# Antibody Fv design against a bacterial toxin

Target, a bacterial toxin: MITYSWNKEKNLLLKKTRDISFEKIVMHIESGDLIDIIQHLNDKKYVNQKILIIDVNNYVYTVPCVINNNEWFFKTIMPNRQFIKKYLGDKNETR

Starting Fv, numbered sequentially along each chain: VH: EVQLVQSGAEVKKPGESLKISCKGSGYSITYGPIGWVRQMPGKGLEWMGIIFPSVGDTRYSPSFQGQVTISADKSITTAYLQWSSLKASDTAMYYCARRIFRRNRGSPILWGQGTLVTVSS VL: DIVMTQTPLSSPVTLGQPASISCRSSQSLVSYSGYNFLSWLQQRPGQPPRLLIYEASNRFSGVPDRFSGSGAGTDFTLKISRVEAEDVGVYYCMQTLKFPYTFGGGTKVEIK

All structures and binding outcomes here were predicted by computation, and none came from an assay.

## Round 1: heavy Phe52Lys

In the heavy Phe52Lys variant, the predicted interaction with the target was greatly weakened. This CDR-H2 phenylalanine had rested against target Leu34, Asp36 and Ile37, and with lysine no reliable binding mode emerged. A flexible, charged side chain was probably a poor cover for that largely hydrophobic patch.

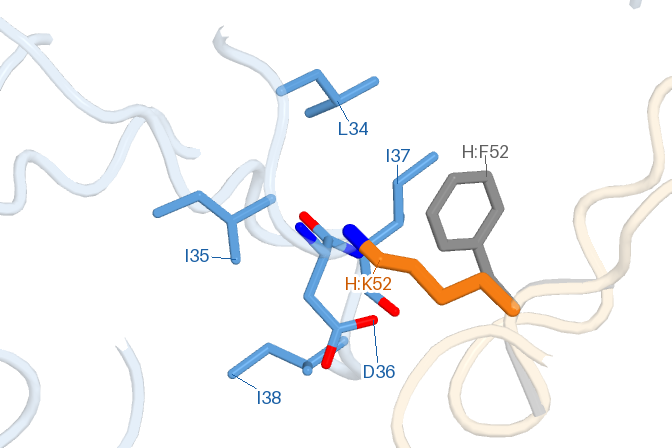
Heavy Phe52Lys near target Leu34, Asp36 and Ile37, with the old side chain gray, the new one orange and target residues blue. Throughout, dashed lines are the polar contacts of just the one model drawn; the text goes by what most predictions agree on, which may be fewer bonds.

## Round 2: heavy Gly32Leu and Arg99Glu

With heavy Gly32Leu and Arg99Glu, binding was expected to be far weaker than that of the baseline, still the starting design. Gly32 in CDR-H1 had hydrogen-bonded through its backbone to target Asp36, while Arg99 in CDR-H3 grazed target Gly32. The variant could not be placed confidently, perhaps through crowding by leucine, the charge reversal, or both.

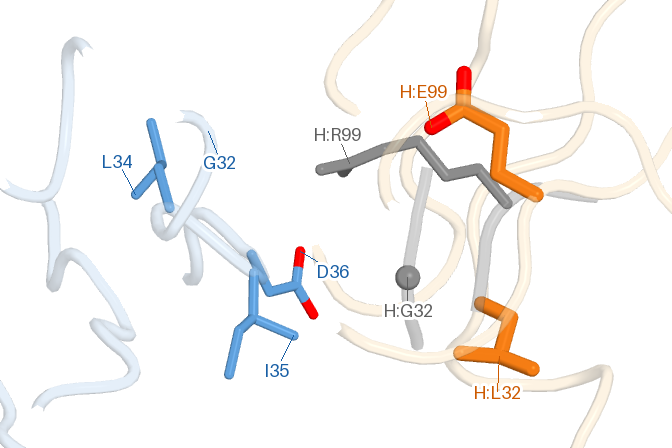
Heavy Gly32Leu and Arg99Glu beside target Gly32 and Asp36.

## Round 3: heavy Ser54His

The binder with heavy Ser54His was a much weaker predicted hit than the baseline. The CDR-H2 serine had sat against target Ile38, and histidine left the complex uncertain. The ring may have been too bulky so near the target strand.

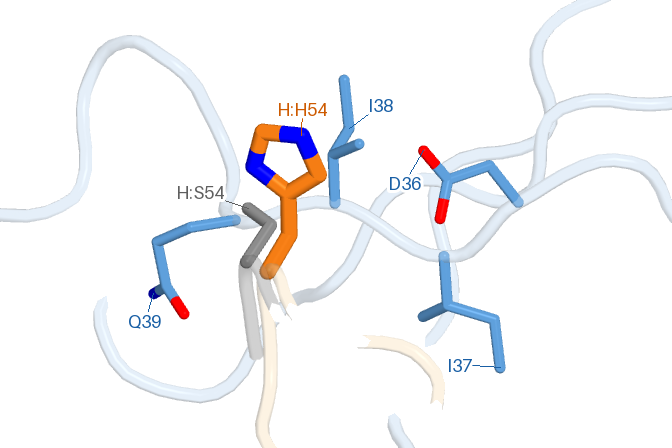
Heavy Ser54His with target Ile38 and Gln39.

## Round 4: heavy Ser54Gly and Arg102Tyr

For heavy Ser54Gly with Arg102Tyr, computed affinity declined from the baseline. Glycine removed the side chain that met target Ile38, and tyrosine replaced a CDR-H3 arginine that only brushed target Leu88. With no dependable structure, the cause stayed unclear.

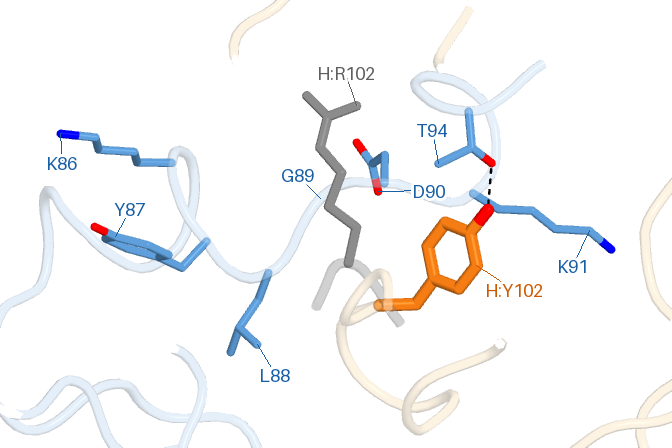
Heavy Arg102Tyr near target Tyr87, Leu88 and Asp90.

## Round 5: heavy Phe101Arg

The heavy Phe101Arg variant's modelled affinity probably sank below the baseline. This CDR-H3 position traded packing against target Ile35 for a salt bridge to target Glu93, and heavy Ser54 gained a hydrogen bond to the target Ile37 backbone. The new polar contacts apparently did not repay the lost hydrophobic one.

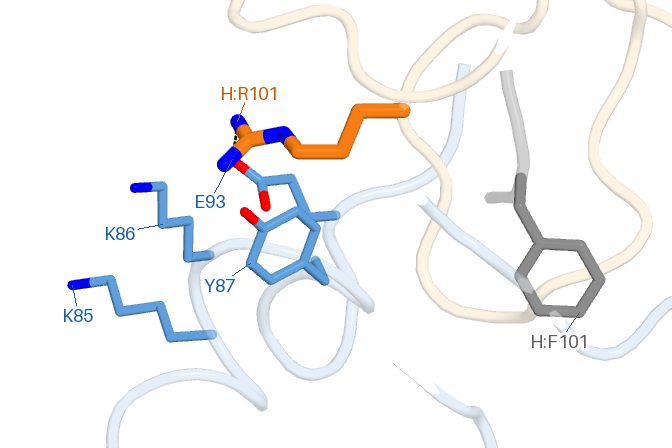
Heavy Phe101Arg with target Tyr87 and Glu93.

## Round 6: heavy Arg105Ser and light Ser33Tyr

In this model, heavy Arg105Ser with light Ser33Tyr appeared to leave the binder far worse at binding. Arg105 in CDR-H3 had no persistent contact, whereas Ser33 in CDR-L1 had hydrogen-bonded to target Asp33. The variant found no convincing placement. Tyrosine may have disrupted that bond, though neither swap was tested alone.

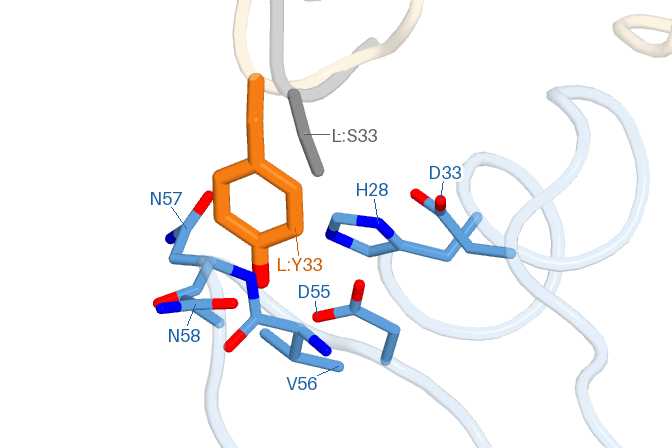
Light Ser33Tyr near target His28, Asp33 and Asn57.

## Round 7: heavy Ser54Val and Arg102Lys

With heavy Ser54Val and Arg102Lys, the modelled interaction was sharply weakened. The original residues had touched target Ile38 and, faintly, Leu88, and their replacements gave no trustworthy complex. Every variant lacking heavy Ser54 had now lost ground, suggesting that its small size and hydroxyl together suited the site.

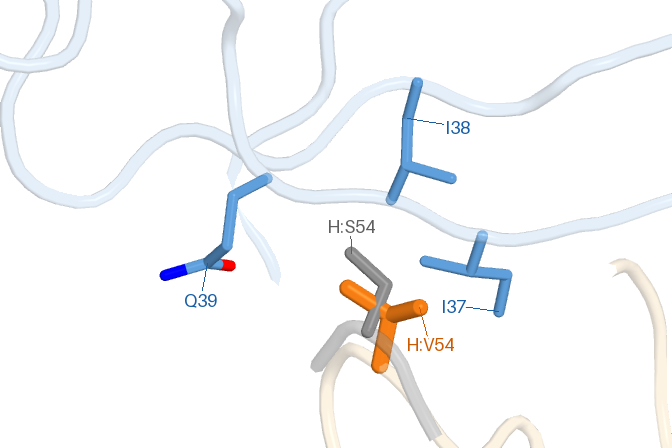
Heavy Ser54Val beside target Ile37, Ile38 and Gln39.

## Round 8: heavy Asp57Tyr

For heavy Asp57Tyr, binding was expected to be stronger than the baseline's. The CDR-H2 aspartate had only skimmed target Ile37, Lys50 and Ile67, while tyrosine settled against target Ile37, Ile67 and Trp72. Covering this hydrophobic surface seemingly outweighed a lost backbone hydrogen bond between light Leu97 and target Gly32. The variant became the baseline.

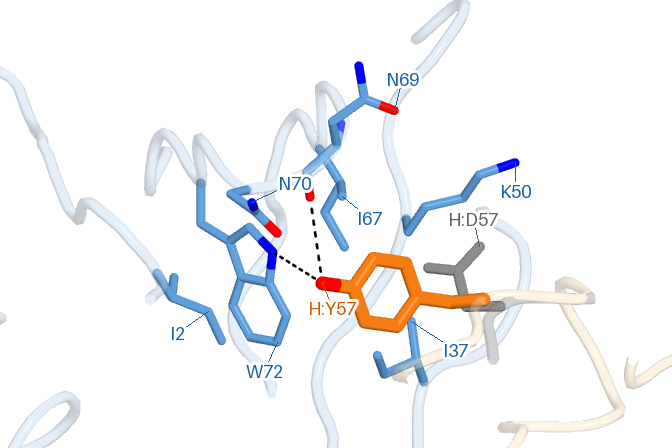
Heavy Asp57Tyr with target Ile37, Ile67 and Trp72.

## Round 9: light Tyr35Arg and Thr96Phe

The binder with light Tyr35Arg and Thr96Phe was a stronger predicted hit, and both swaps were kept. Neither original residue had a steady contact. Arg35 in CDR-L1 formed a salt bridge with target Asp33, while Phe96 in CDR-L3 still made no lasting contact. The charge pair was the likelier cause, although it was not isolated.

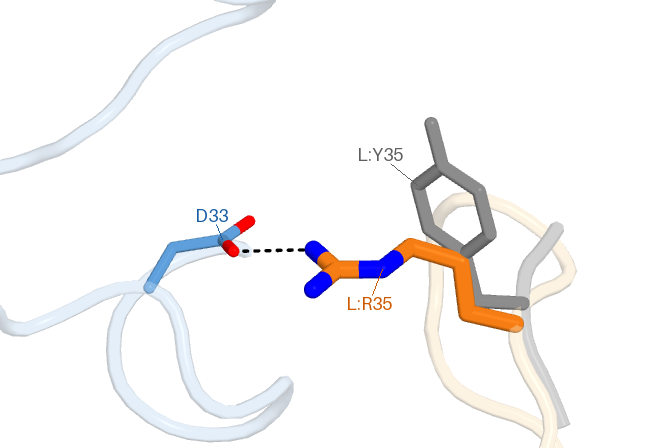
Light Tyr35Arg and target Asp33.

## Round 10: heavy Gly32Tyr and Phe52Asp

For heavy Gly32Tyr with Phe52Asp, computed affinity declined steeply from the baseline. The swaps replaced the glycine bonded to target Asp36 and the ring lying on target Leu34, Asp36 and Ile37, and no reliable complex resulted. Added bulk, lost packing or repulsion from Asp36 could each have contributed.

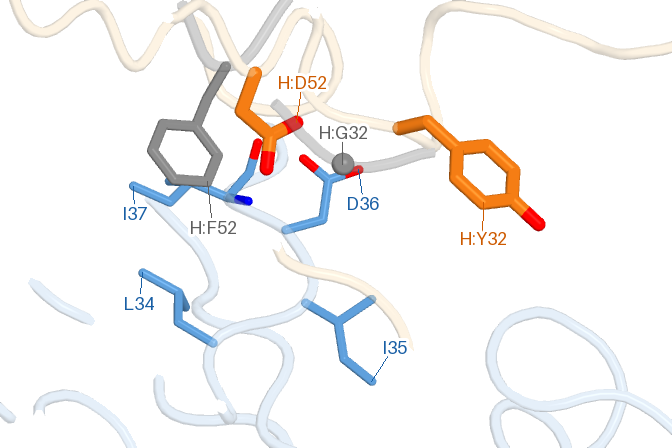
Heavy Gly32Tyr and Phe52Asp along target Leu34 to Ile37.

## Round 11: heavy Tyr31Phe and light Phe37Arg

With heavy Tyr31Phe and light Phe37Arg, predicted affinity probably rose above the baseline, and both were carried forward. Light Phe37 in CDR-L1 had leaned on target Gly32. Arginine instead hydrogen-bonded to the target Ser31 backbone and took over the salt bridge to target Asp33 from light Arg35, plausibly a better match for this acidic spot.

In CDR-H1, heavy Phe31 lost the tyrosine's packing against target Lys86 and Tyr87 and merely grazed target Asp36. Heavy Gly32 also lost its bond to that aspartate.

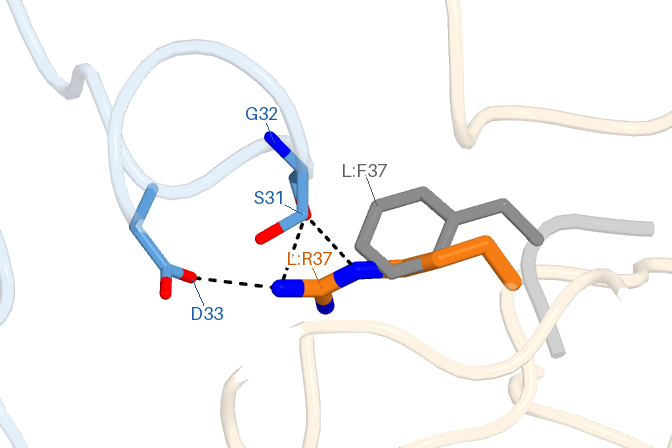
Light Phe37Arg with target Ser31, Gly32 and Asp33.

## Round 12: light Phe99Leu and Pro100Leu

In this model, light Phe99Leu with Pro100Leu appeared to leave the binder better at binding, and the pair joined the baseline. Neither CDR-L3 position had held a contact, and afterwards only Leu99 lightly touched target Ile2 and Leu34. However, heavy Phe31 now lay against target Lys86 and Tyr87, and heavy Gly32 regained its bond to target Asp36. The benefit may have been indirect, through a change in how the Fv sat.

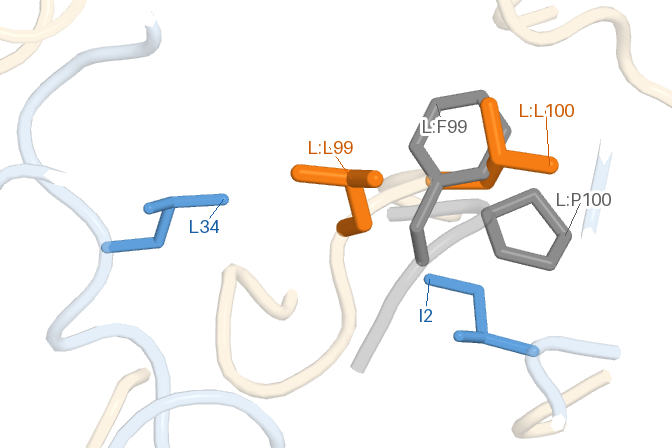
Light Phe99Leu and Pro100Leu near target Ile2 and Leu34.

## Round 13: heavy Phe52Met and Arg103Ile

With heavy Phe52Met and Arg103Ile, the predicted interaction was greatly weakened. Methionine kept contact with target Leu34 and Ile37 but not Asp36. Arg103 in CDR-H3 had lain against target Asn58, Ile84 and Lys91 and hydrogen-bonded to the backbones of target Leu88 and Gly89. Isoleucine held none of these, presumably lacking the reach and polar tip.

Heavy Tyr57 also lost hydrogen bonds to target Asn69 and Trp72, and heavy Arg59 left target Ile2. A new backbone bond between heavy Gly32 and target Ile35 evidently did not compensate.

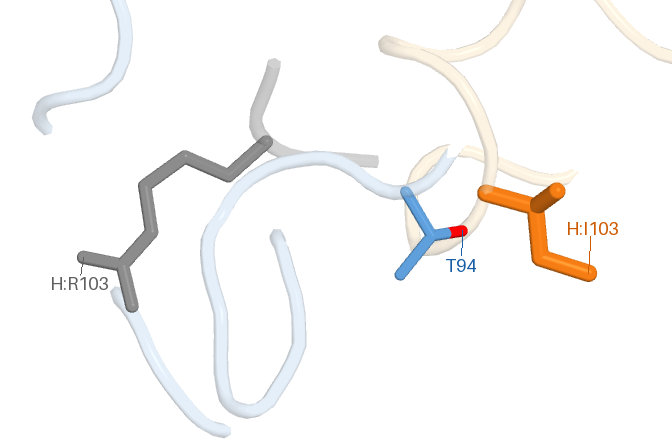
Heavy Arg103Ile with target Thr94.

## Round 14: heavy Phe31Tyr

For the heavy Phe31Tyr reversion, binding was expected to be on par with the baseline, which was retained. Either ring rested on target Lys86 and Tyr87, and heavy Arg102 gained a contact with target Arg95. The hydroxyl seemed unimportant, hinting that light Phe37Arg drove the gain in round 11.

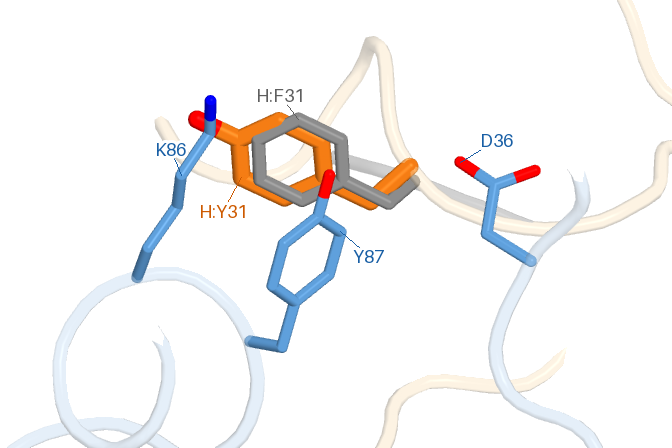
Heavy Phe31Tyr beside target Lys86 and Tyr87.

## Round 15: heavy Phe31Tyr and light Leu99Met

The binder with heavy Phe31Tyr and light Leu99Met was a predicted hit comparable to the baseline, and neither swap was adopted. Tyrosine kept the same packing, while methionine brushed target Trp72 as well as Ile2 and Leu34. Light Lys98 gained a hydrogen bond to the target Glu30 backbone without evident benefit.

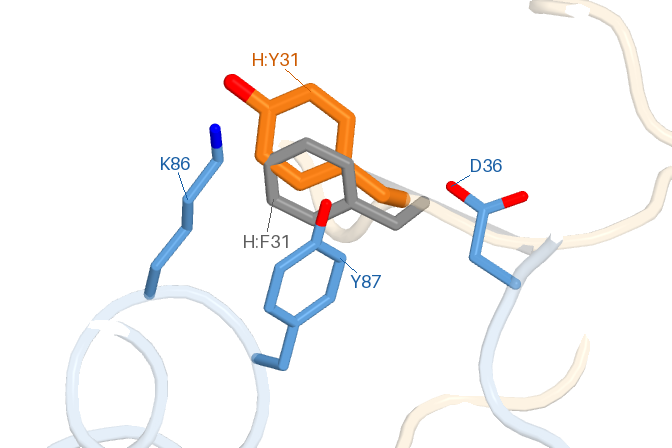
Heavy Phe31Tyr with target Asp36, Lys86 and Tyr87.

## The best design and what the target wants

The round 12 design was best, with far stronger predicted binding than the start. It carried heavy Tyr31Phe and Asp57Tyr, plus light Tyr35Arg, Phe37Arg, Thr96Phe, Phe99Leu and Pro100Leu.

Final Fv: VH: EVQLVQSGAEVKKPGESLKISCKGSGYSITFGPIGWVRQMPGKGLEWMGIIFPSVGYTRYSPSFQGQVTISADKSITTAYLQWSSLKASDTAMYYCARRIFRRNRGSPILWGQGTLVTVSS VL: DIVMTQTPLSSPVTLGQPASISCRSSQSLVSYSGRNRLSWLQQRPGQPPRLLIYEASNRFSGVPDRFSGSGAGTDFTLKISRVEAEDVGVYYCMQFLKLLYTFGGGTKVEIK

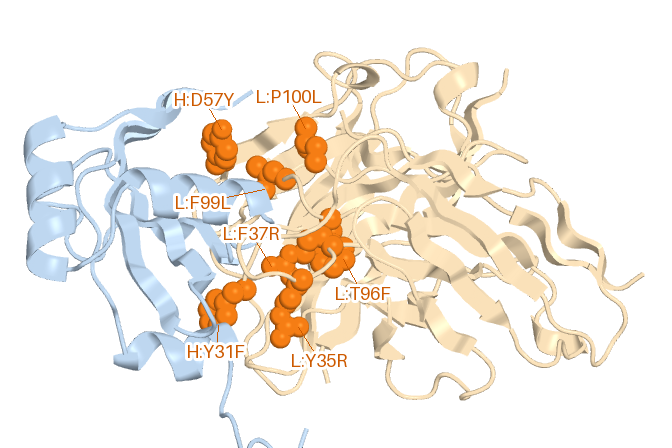
The whole final complex, with the target pale blue, the binder pale orange and changed side chains as orange spheres.

The predictions favored aromatic heavy-chain residues on the target's hydrophobic surfaces: Phe52 on Leu34 and Ile37, Phe101 on Leu34 and Ile35, Tyr57 on Ile67 and Trp72, and Phe31 or Tyr31 on Lys86 and Tyr87. They also favored a light-chain arginine paired with target Asp33, heavy Arg103 reaching target Leu88 and Gly89, and leucines at light 99 and 100, though this evidence came from paired swaps.

Along the target strand from Asp36 to Gln39, they favored keeping the small heavy Gly32 and Ser54. They disfavored added bulk at those positions and charged residues in place of heavy Phe52 or Phe101, even when a salt bridge formed.